# Nanobody designs against a bacterial single-stranded DNA-binding protein

Target: MKKIENSFAVTGFIGKDAEIRSFETASVARFSIAVSRADKTGEETSYVSAFMGIEAWRKNEALDSFDVLKKGELITVEGYFKPEEWTDSKSGEKRNRIVMVATKFYPAPEKEEEKPDQPKQKAVSKKKKASK

Starting nanobody (numbered sequentially): EVQLAESGGGLVEPGGSLRLSCAASGRVSRFARVGWGRQAPGKQRELVATILKSGRLVYVDSVKGRFTISRDNAKNTVYLQMNSLKPEDTAVYYCNAHQKLSGGTSESSWGQGTQVTVSS

The predicted pose of the binder on its target:
């Protein structure tokens, strides 16, 4: 039987405190992380950013593990993509989406290796798509 | 080892109120979480209300709007105010504390329980 790969790993800042909902035996946290890439053009650096929505499930005995999912925390998330399908009640058409499901999440170490230097300009423009 | 002692249980009529208290031997503000579970006869113990270290409050849906968890860090005490009690709330209520230890291990402690009975 062939191995089927379905996984992701991303690191990013949490945009707002996770929303937590508790059920009888398990709880879910829903949050988003901002992921960015630098786009260098000669002497200028710009950033492209997007929010990625993520859900995580834990047994209620591990509810405290969600406490790290706070606004501004730099979190590494590992998980898989979960397809979801439903029938649109108005149109009758089949719809689908991809849900990012975290199996692991933890604070990331500081990732900046390079000392700040003058050639890199961080002309701070706000994230162009995900402004408040 | 954290010691937990519950009090405040009793017999109450439907619609009535009770306030449970849980005295802790350690600093409640240092727990990763602290709160209340309950176990009815023949059922699994379930989470009722939890305070996370951040101060965030989490409730199971069946008690939202009726139960309020709080803590008094100076007295190392956690409270559960239970209003609008229903016969379905009848259970032994347990205080629970969970703390993270150095080295990545953790410890969970439960009290001995206090009986809450809601009966006409």
């Amino acid at each position: 039987m062939k191995k089927i790969e379905n996984s992701f790993a991303v690191t990013g800042f949490i945009g707002k405190d996770a929303e937590i909902r508790s059920f009888e035996t398990a709880s879910v946290a829903r949050f988003s992380i901002a992921v960015s890439r630098a786009d260098k053009t000669g002497e200028e650096t710009s950033y492209v950013s997007a929010f990625m929505g993520i859900e995580a499930w834990r047994k209620n005995e591990a509810l405290d593990s969600f406490d790290v999912l706070k606004k501004g925390e730099l979190i590494t998330v590992e998980g898989y993509f979960k397809p979801e399908e439903w029938t649109d009640s108005k149109s009758g058409e089949k719809r689908n989406r991809i849900v990012m499901v975290a199996t692991k999440f933890y604070p990331a170490p500081e990732k900046e290796e390079e000392k700040p230097d003058q050639p890199k300009q961080k002309a701070v423009s706000k994230k162009k798509k995900a402004s408040k | 080892e954290v010691q937990l002692a519950e009090s405040g249980g009793g017999l109450v009529e439907p619609g009535g109120s009770l306030r449970l208290s849980c005295a802790a031997s350690g600093r409640v503000s240092r727990f990763a979480r602290v709160g209340w579970g309950r176990q009815a006869p023949g059922k699994q113990r379930e989470l009722v209300a939890t305070i996370l270290k951040s101060g965030r409050l989490v409730y199971v849906d069946s008690v939202k709007g009726r139960f309020t968890i709080s803590r008094d860090n100076a007295k190392n005490t956690v409270y559960l105010q239970m209003n609008s009690l229903k016969p379905e709330d009848t259970a032994v209520y347990y205080c629970n504390a969970h703390q993270k230890l150095s080295g990545g291990t953790s410890e969970s402690s439960w009290g001995q329980g206090t009986q809450v009975t809601v009966s006409s």

All structures and effects described here were computed, with predictions judged at the binding interface; none was measured.

## Design 1

L52M in CDR2 and K100R in CDR3 were expected to enhance affinity. The flexible methionine kept leucine's contacts with target L63 and D67 and also reached D64, while arginine preserved the salt bridge to D64. Binder R56 gained a hydrogen bond to the target's L69 backbone. This became the working design.

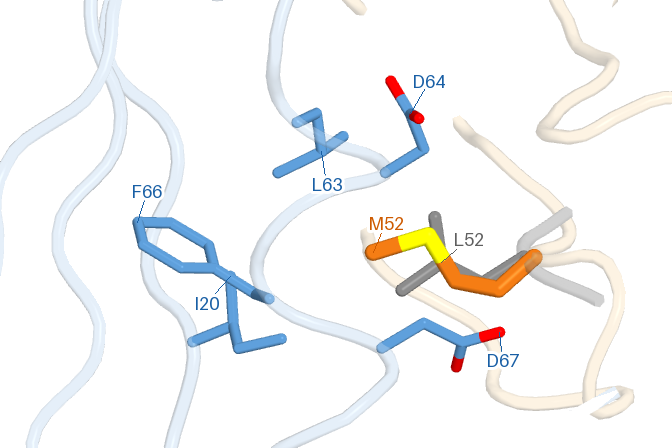
L52M near target L63, D64 and D67, with the old side chain gray, the new one orange and target residues blue. Only one of the repeated predictions is pictured each time, with dashes for its possible hydrogen bonds; only those that persist from model to model count as bonds in the text.

## Design 2

R33S in CDR1, with H98R and S108N in CDR3, gave a predicted loss and was dropped. Serine gave up R33's salt bridge to target D64 and hydrogen bond to the E61 backbone. R98 took over both, apparently without fully compensating, and N108 only grazed E61.

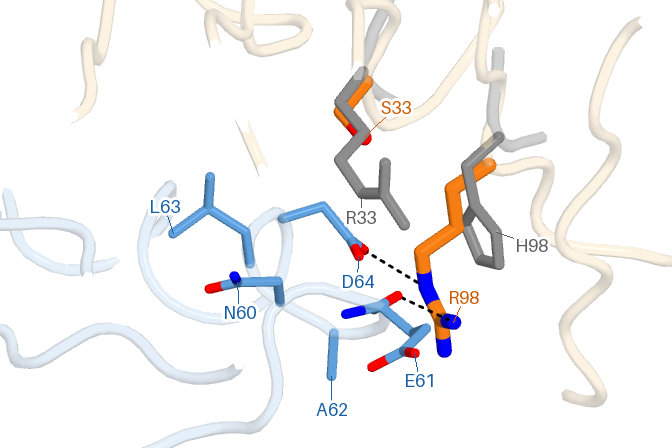
R33S and H98R near target E61 and D64.

## Design 3

R56T and V58I in CDR2, plus H98R, left predicted affinity about unchanged. T56 traded arginine's contacts with target A18, I20 and L69 for a hydrogen bond to K70. I58 still lay against target I20 and L63, and R98 bonded to E61 and D64. Gains and losses may have cancelled; the working design stayed.

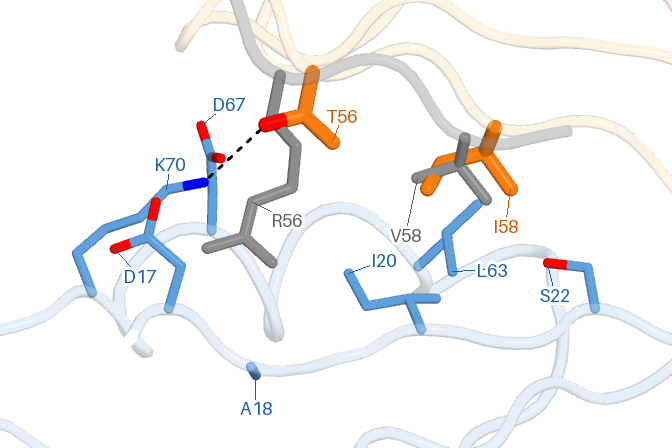
R56T and V58I near target A18, I20, L63 and K70.

## Design 4

With S54T, R56L and Y59D, all in CDR2, the modelled interaction got stronger. Leucine lost arginine's hydrogen bonds but nestled among target D17, I20, D67, L69 and K70, suggesting that this patch suits a hydrophobic side chain. T54 extended its hydrogen bonding from D67 to K70. D59 paired backbone to backbone with target I20 and S22 and formed a salt bridge with R21. All three were carried forward.

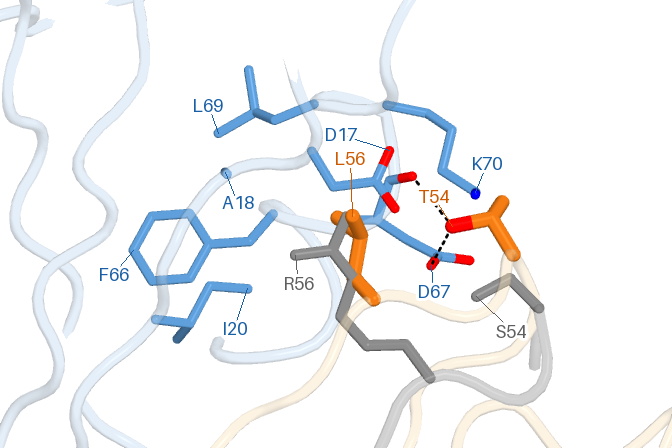
R56L and S54T near target I20, D67, L69 and K70.

## Design 5

R33S and V58I were predicted to diminish binding sharply and were discarded. No reliable complex emerged. Serine could not have kept R33's salt bridge to target D64, and isoleucine may have crowded I20 and L63.

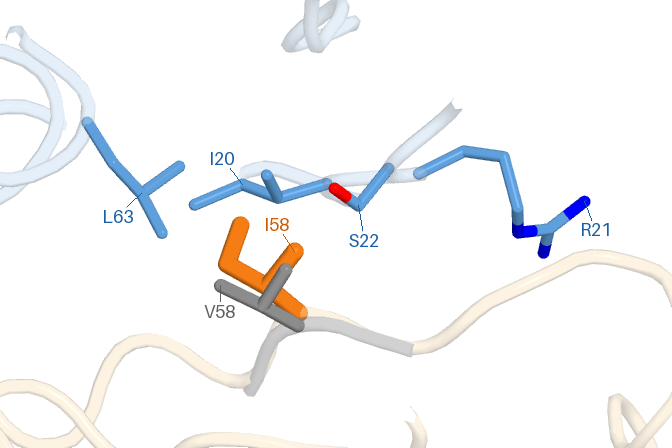
V58I, overlaid on the earlier pose, near target I20 and L63.

## Design 6

The CDR2 substitutions T54I, L56V and D59I underperformed badly in silico. The binding geometry was uncertain, but isoleucines could supply neither T54's hydroxyl for target D67 nor D59's charge for R21, and valine has less reach than leucine. None was kept.

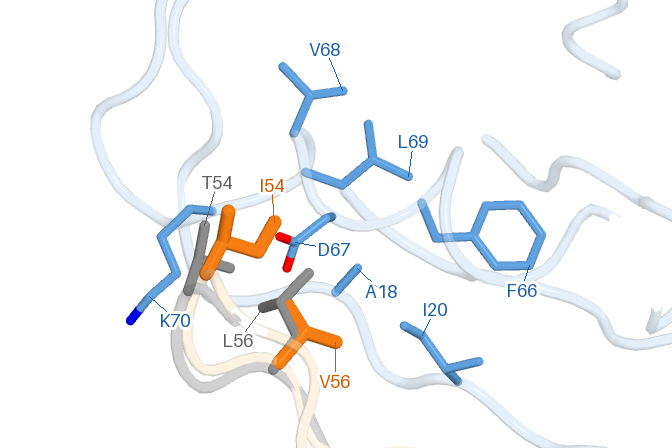
L56V and T54I, overlaid on the earlier pose, near target I20, D67 and K70.

## Design 7

G55N, L56I and L57I in CDR2 brought a large predicted loss, leaving the working design in place. The nanobody could not be positioned with confidence. Of the original residues, only L56 had made substantial target contact, so its shape may matter, though losing glycine could also have strained the loop.

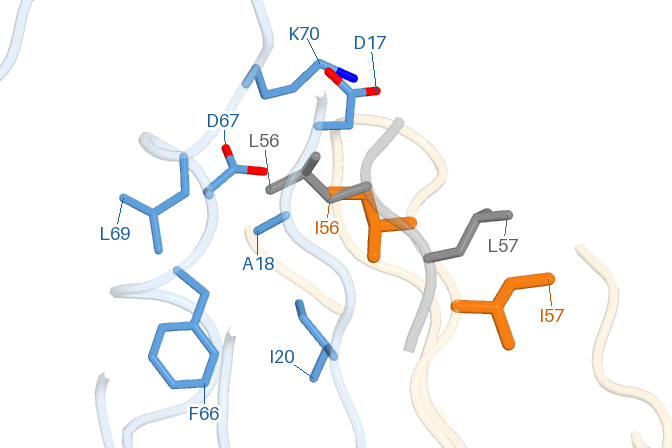
L56I and L57I near target I20, D67 and L69.

## Design 8

The reversions M52L and D59Y were predicted to boost binding and entered the working design. Leucine touched target L63, F66 and D67, though no longer D64. Tyrosine lost the R21 salt bridge but retained the backbone pairing, so a charge at 59 seemed dispensable. Binder K53 gained a backbone hydrogen bond to D67, and framework D61 engaged target S22 and F23.

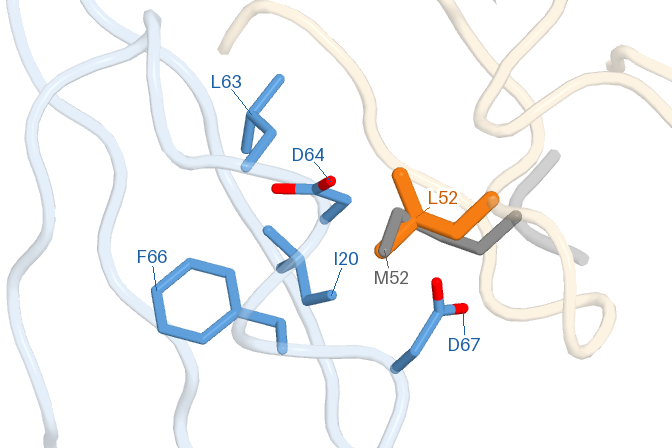
M52L near target L63, F66 and D67.

## Design 9

V58I and H98R were expected to reduce affinity greatly and were not adopted. I58 touched the same target residues as valine, while R98, like histidine, found no stable partner. Binder D61 lost its backbone bond to S22, and R33 its contact with L63. Both substitutions had been tolerated in design 3, so their cost probably depended on context.

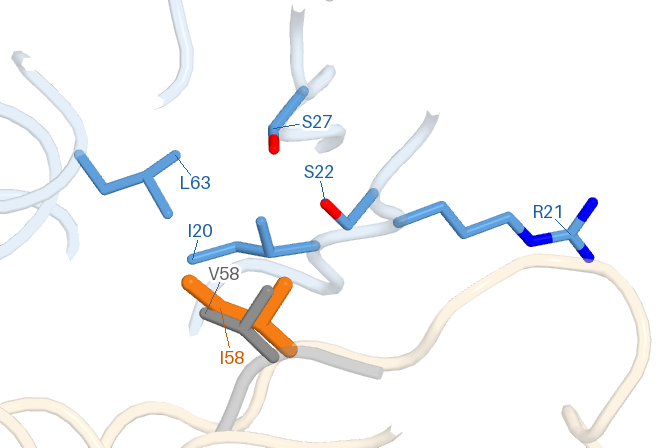
V58I near target I20, S22 and L63.

## Design 10

L56F, L57N and Y59H in CDR2 made the modelled interaction much weaker. Phenylalanine kept leucine's partners and added target A18, but H59 lost the backbone pairing with I20 and S22, N57 drifted from I20, and binder D61 left F23. The bulkier ring may have displaced this stretch of the nanobody. All three were dropped.

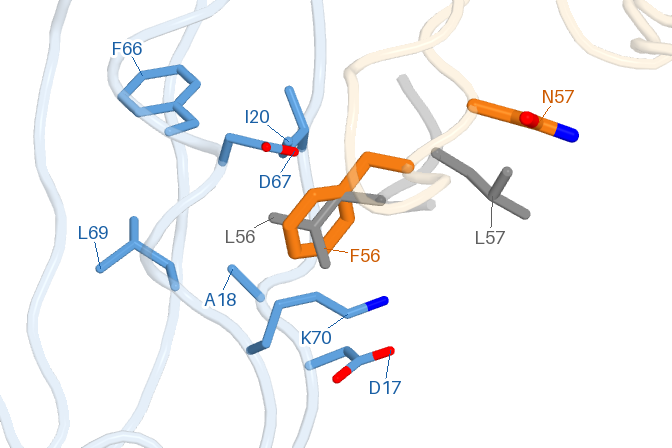
L56F and L57N near target A18, I20 and L69.

## Design 11

For R33S with L56M, the predicted loss was large, and neither was retained. No dependable binding mode was found. The pair removed the arginine that had touched target L63 and exchanged a well-seated leucine for a more flexible chain; either could have been responsible.

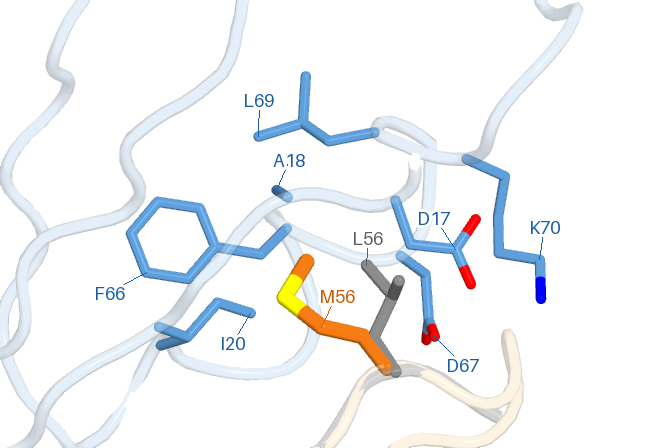
L56M, overlaid on the earlier pose, near target I20, L69 and K70.

## Design 12

R33V and L52N fell far below the working design in silico and were set aside. The complex was unresolved. Polar asparagine probably suited target L63 and F66 poorly, and valine lacked arginine's length and charge.

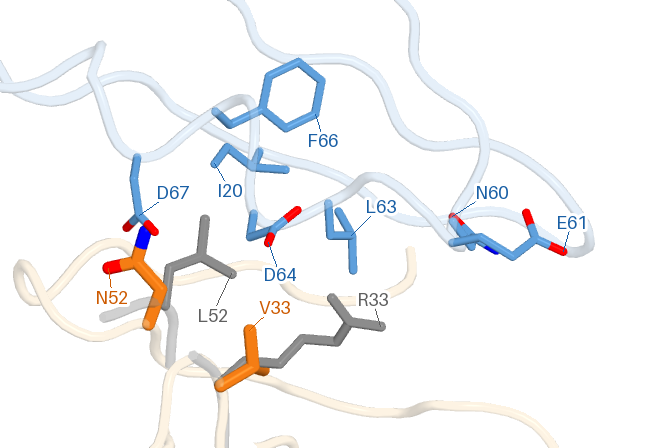
L52N and R33V, overlaid on the earlier pose, near target L63, D64 and F66.

## Design 13

A32G in CDR1, with T54S and Y59F, outperformed the working design in silico and replaced it. Serine kept threonine's bonds to target D67 and K70, and phenylalanine kept the backbone pairing, suggesting that neither the threonine methyl nor the tyrosine hydroxyl was needed. Glycine shed alanine's faint contacts, and binder R100 lost its D64 salt bridge. The contacts did not explain the gain.

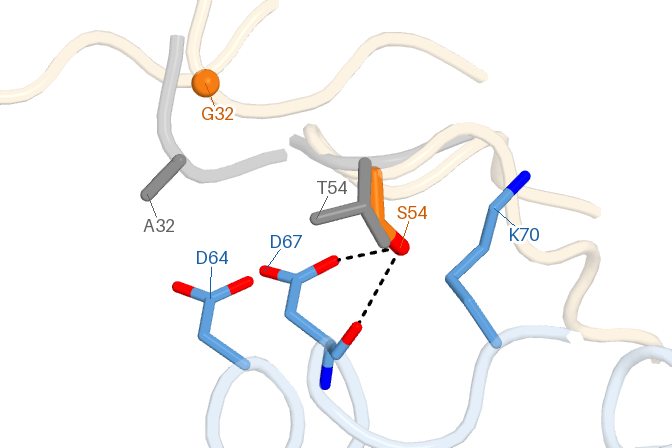
T54S and A32G near target D64, D67 and K70.

## Design 14

L52V, G55N and V58Y in CDR2 were predicted to diminish binding severely, so the working design stood. No trustworthy arrangement emerged. Shrinking 52 and enlarging 58 may have spoiled the fit around target L63, and the loop again lost its glycine.

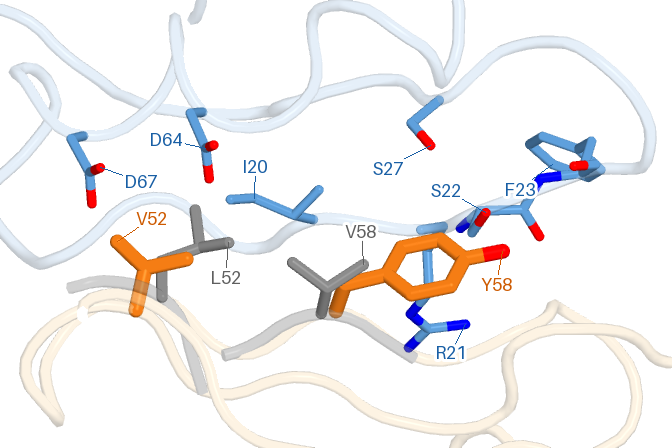
L52V and V58Y, overlaid on the earlier pose, near target I20, S22 and D67.

## Design 15

K53R and S54K in CDR2 were expected to reduce affinity and were not kept. R53 only brushed target D67, as lysine had. K54 retained its backbone bonds but lost serine's side-chain bonds to D67, and binder L52 lost contact with that residue. A small hydroxyl seemed to serve this aspartate better than a long positive chain.

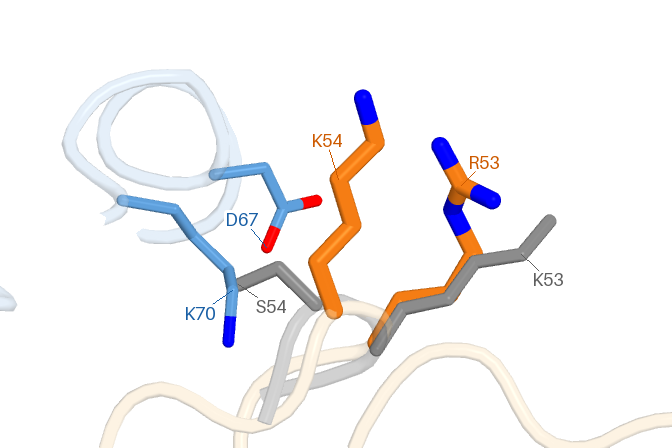
S54K and K53R near target D67 and K70.

## Design 16

The modelled interaction weakened with L57T and F59Y in CDR2, and both were dropped. Position 57 still only skimmed target I20, position 59 kept its backbone pairing, and binder V58 even gained contact with S22. The contacts offered no clear cause.

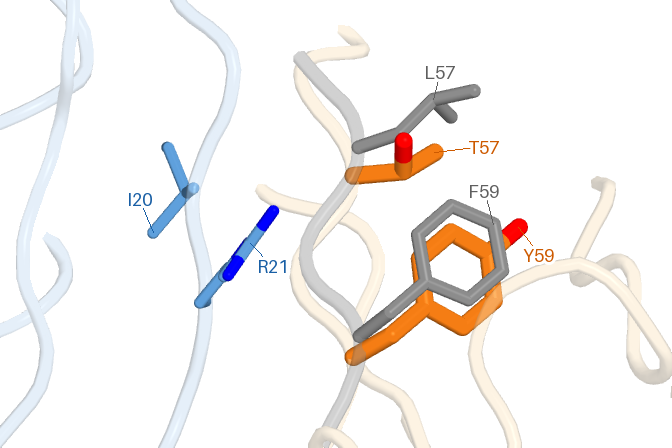
F59Y and L57T near target I20 and R21.

## Design 17

L56M with V58I gave a steep predicted loss and was discarded. The model could not settle on a complex. Both original residues had rested on target I20, so even conservative changes may have upset their joint fit.

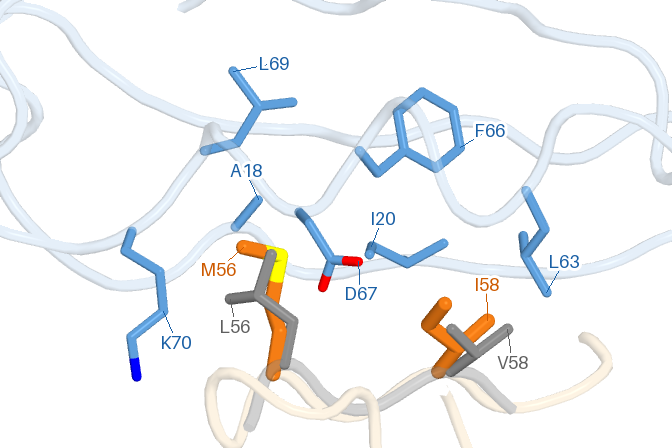
L56M and V58I, overlaid on the earlier pose, near target I20, L63 and L69.

## Design 18

R33N, S54R and V58W were expected to reduce affinity drastically and were not carried forward. No convincing placement was obtained. Asparagine could not form a salt bridge with target D64, and the other two put large side chains where small ones had fitted.

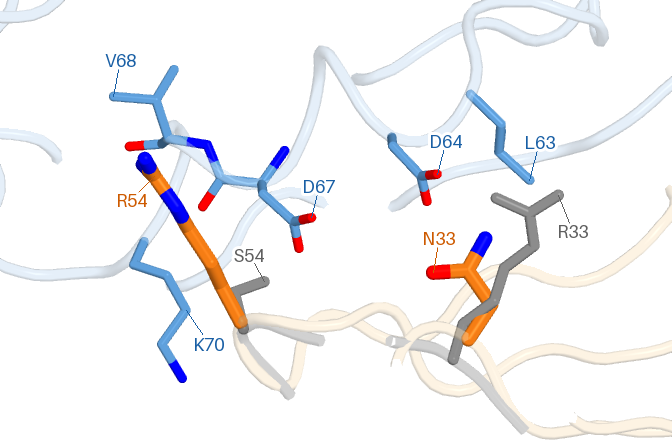
S54R and R33N, overlaid on the earlier pose, near target D64, D67 and K70.

## What the predictions favor

Design 13 was the best overall, with a confidently modelled interface and predicted binding far stronger than at the start. Its net substitutions were A32G, R56L, Y59F and K100R.

Final nanobody: EVQLAESGGGLVEPGGSLRLSCAASGRVSRFGRVGWGRQAPGKQRELVATILKSGLLVFVDSVKGRFTISRDNAKNTVYLQMNSLKPEDTAVYYCNAHQRLSGGTSESSWGQGTQVTVSS

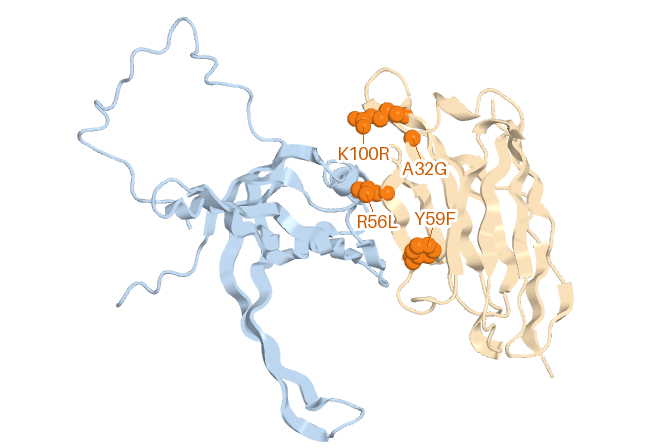
The final complex, with the target pale blue, the nanobody pale orange and side chains that differ from the start as orange spheres.

CDR2 carried most of the interface. The predictions favored compact hydrophobic side chains: L52 against target L63, L56 between I20 and L69, and V58 against I20 and L63. Position 54 suited serine or threonine, hydrogen-bonding to D67 and K70. Position 59 worked through its backbone, pairing with target I20 and S22, and the best design had phenylalanine there. Outside CDR2, binder R33 formed a salt bridge with target D64, while framework D61 engaged R21, S22 and F23.

The predictions argued against replacing R33 or G55, putting small or polar residues at 52, losing the hydroxyl at 54, exchanging L56 even for similar residues, and enlarging V58. Because every design combined substitutions, these preferences remained inferences rather than isolated effects.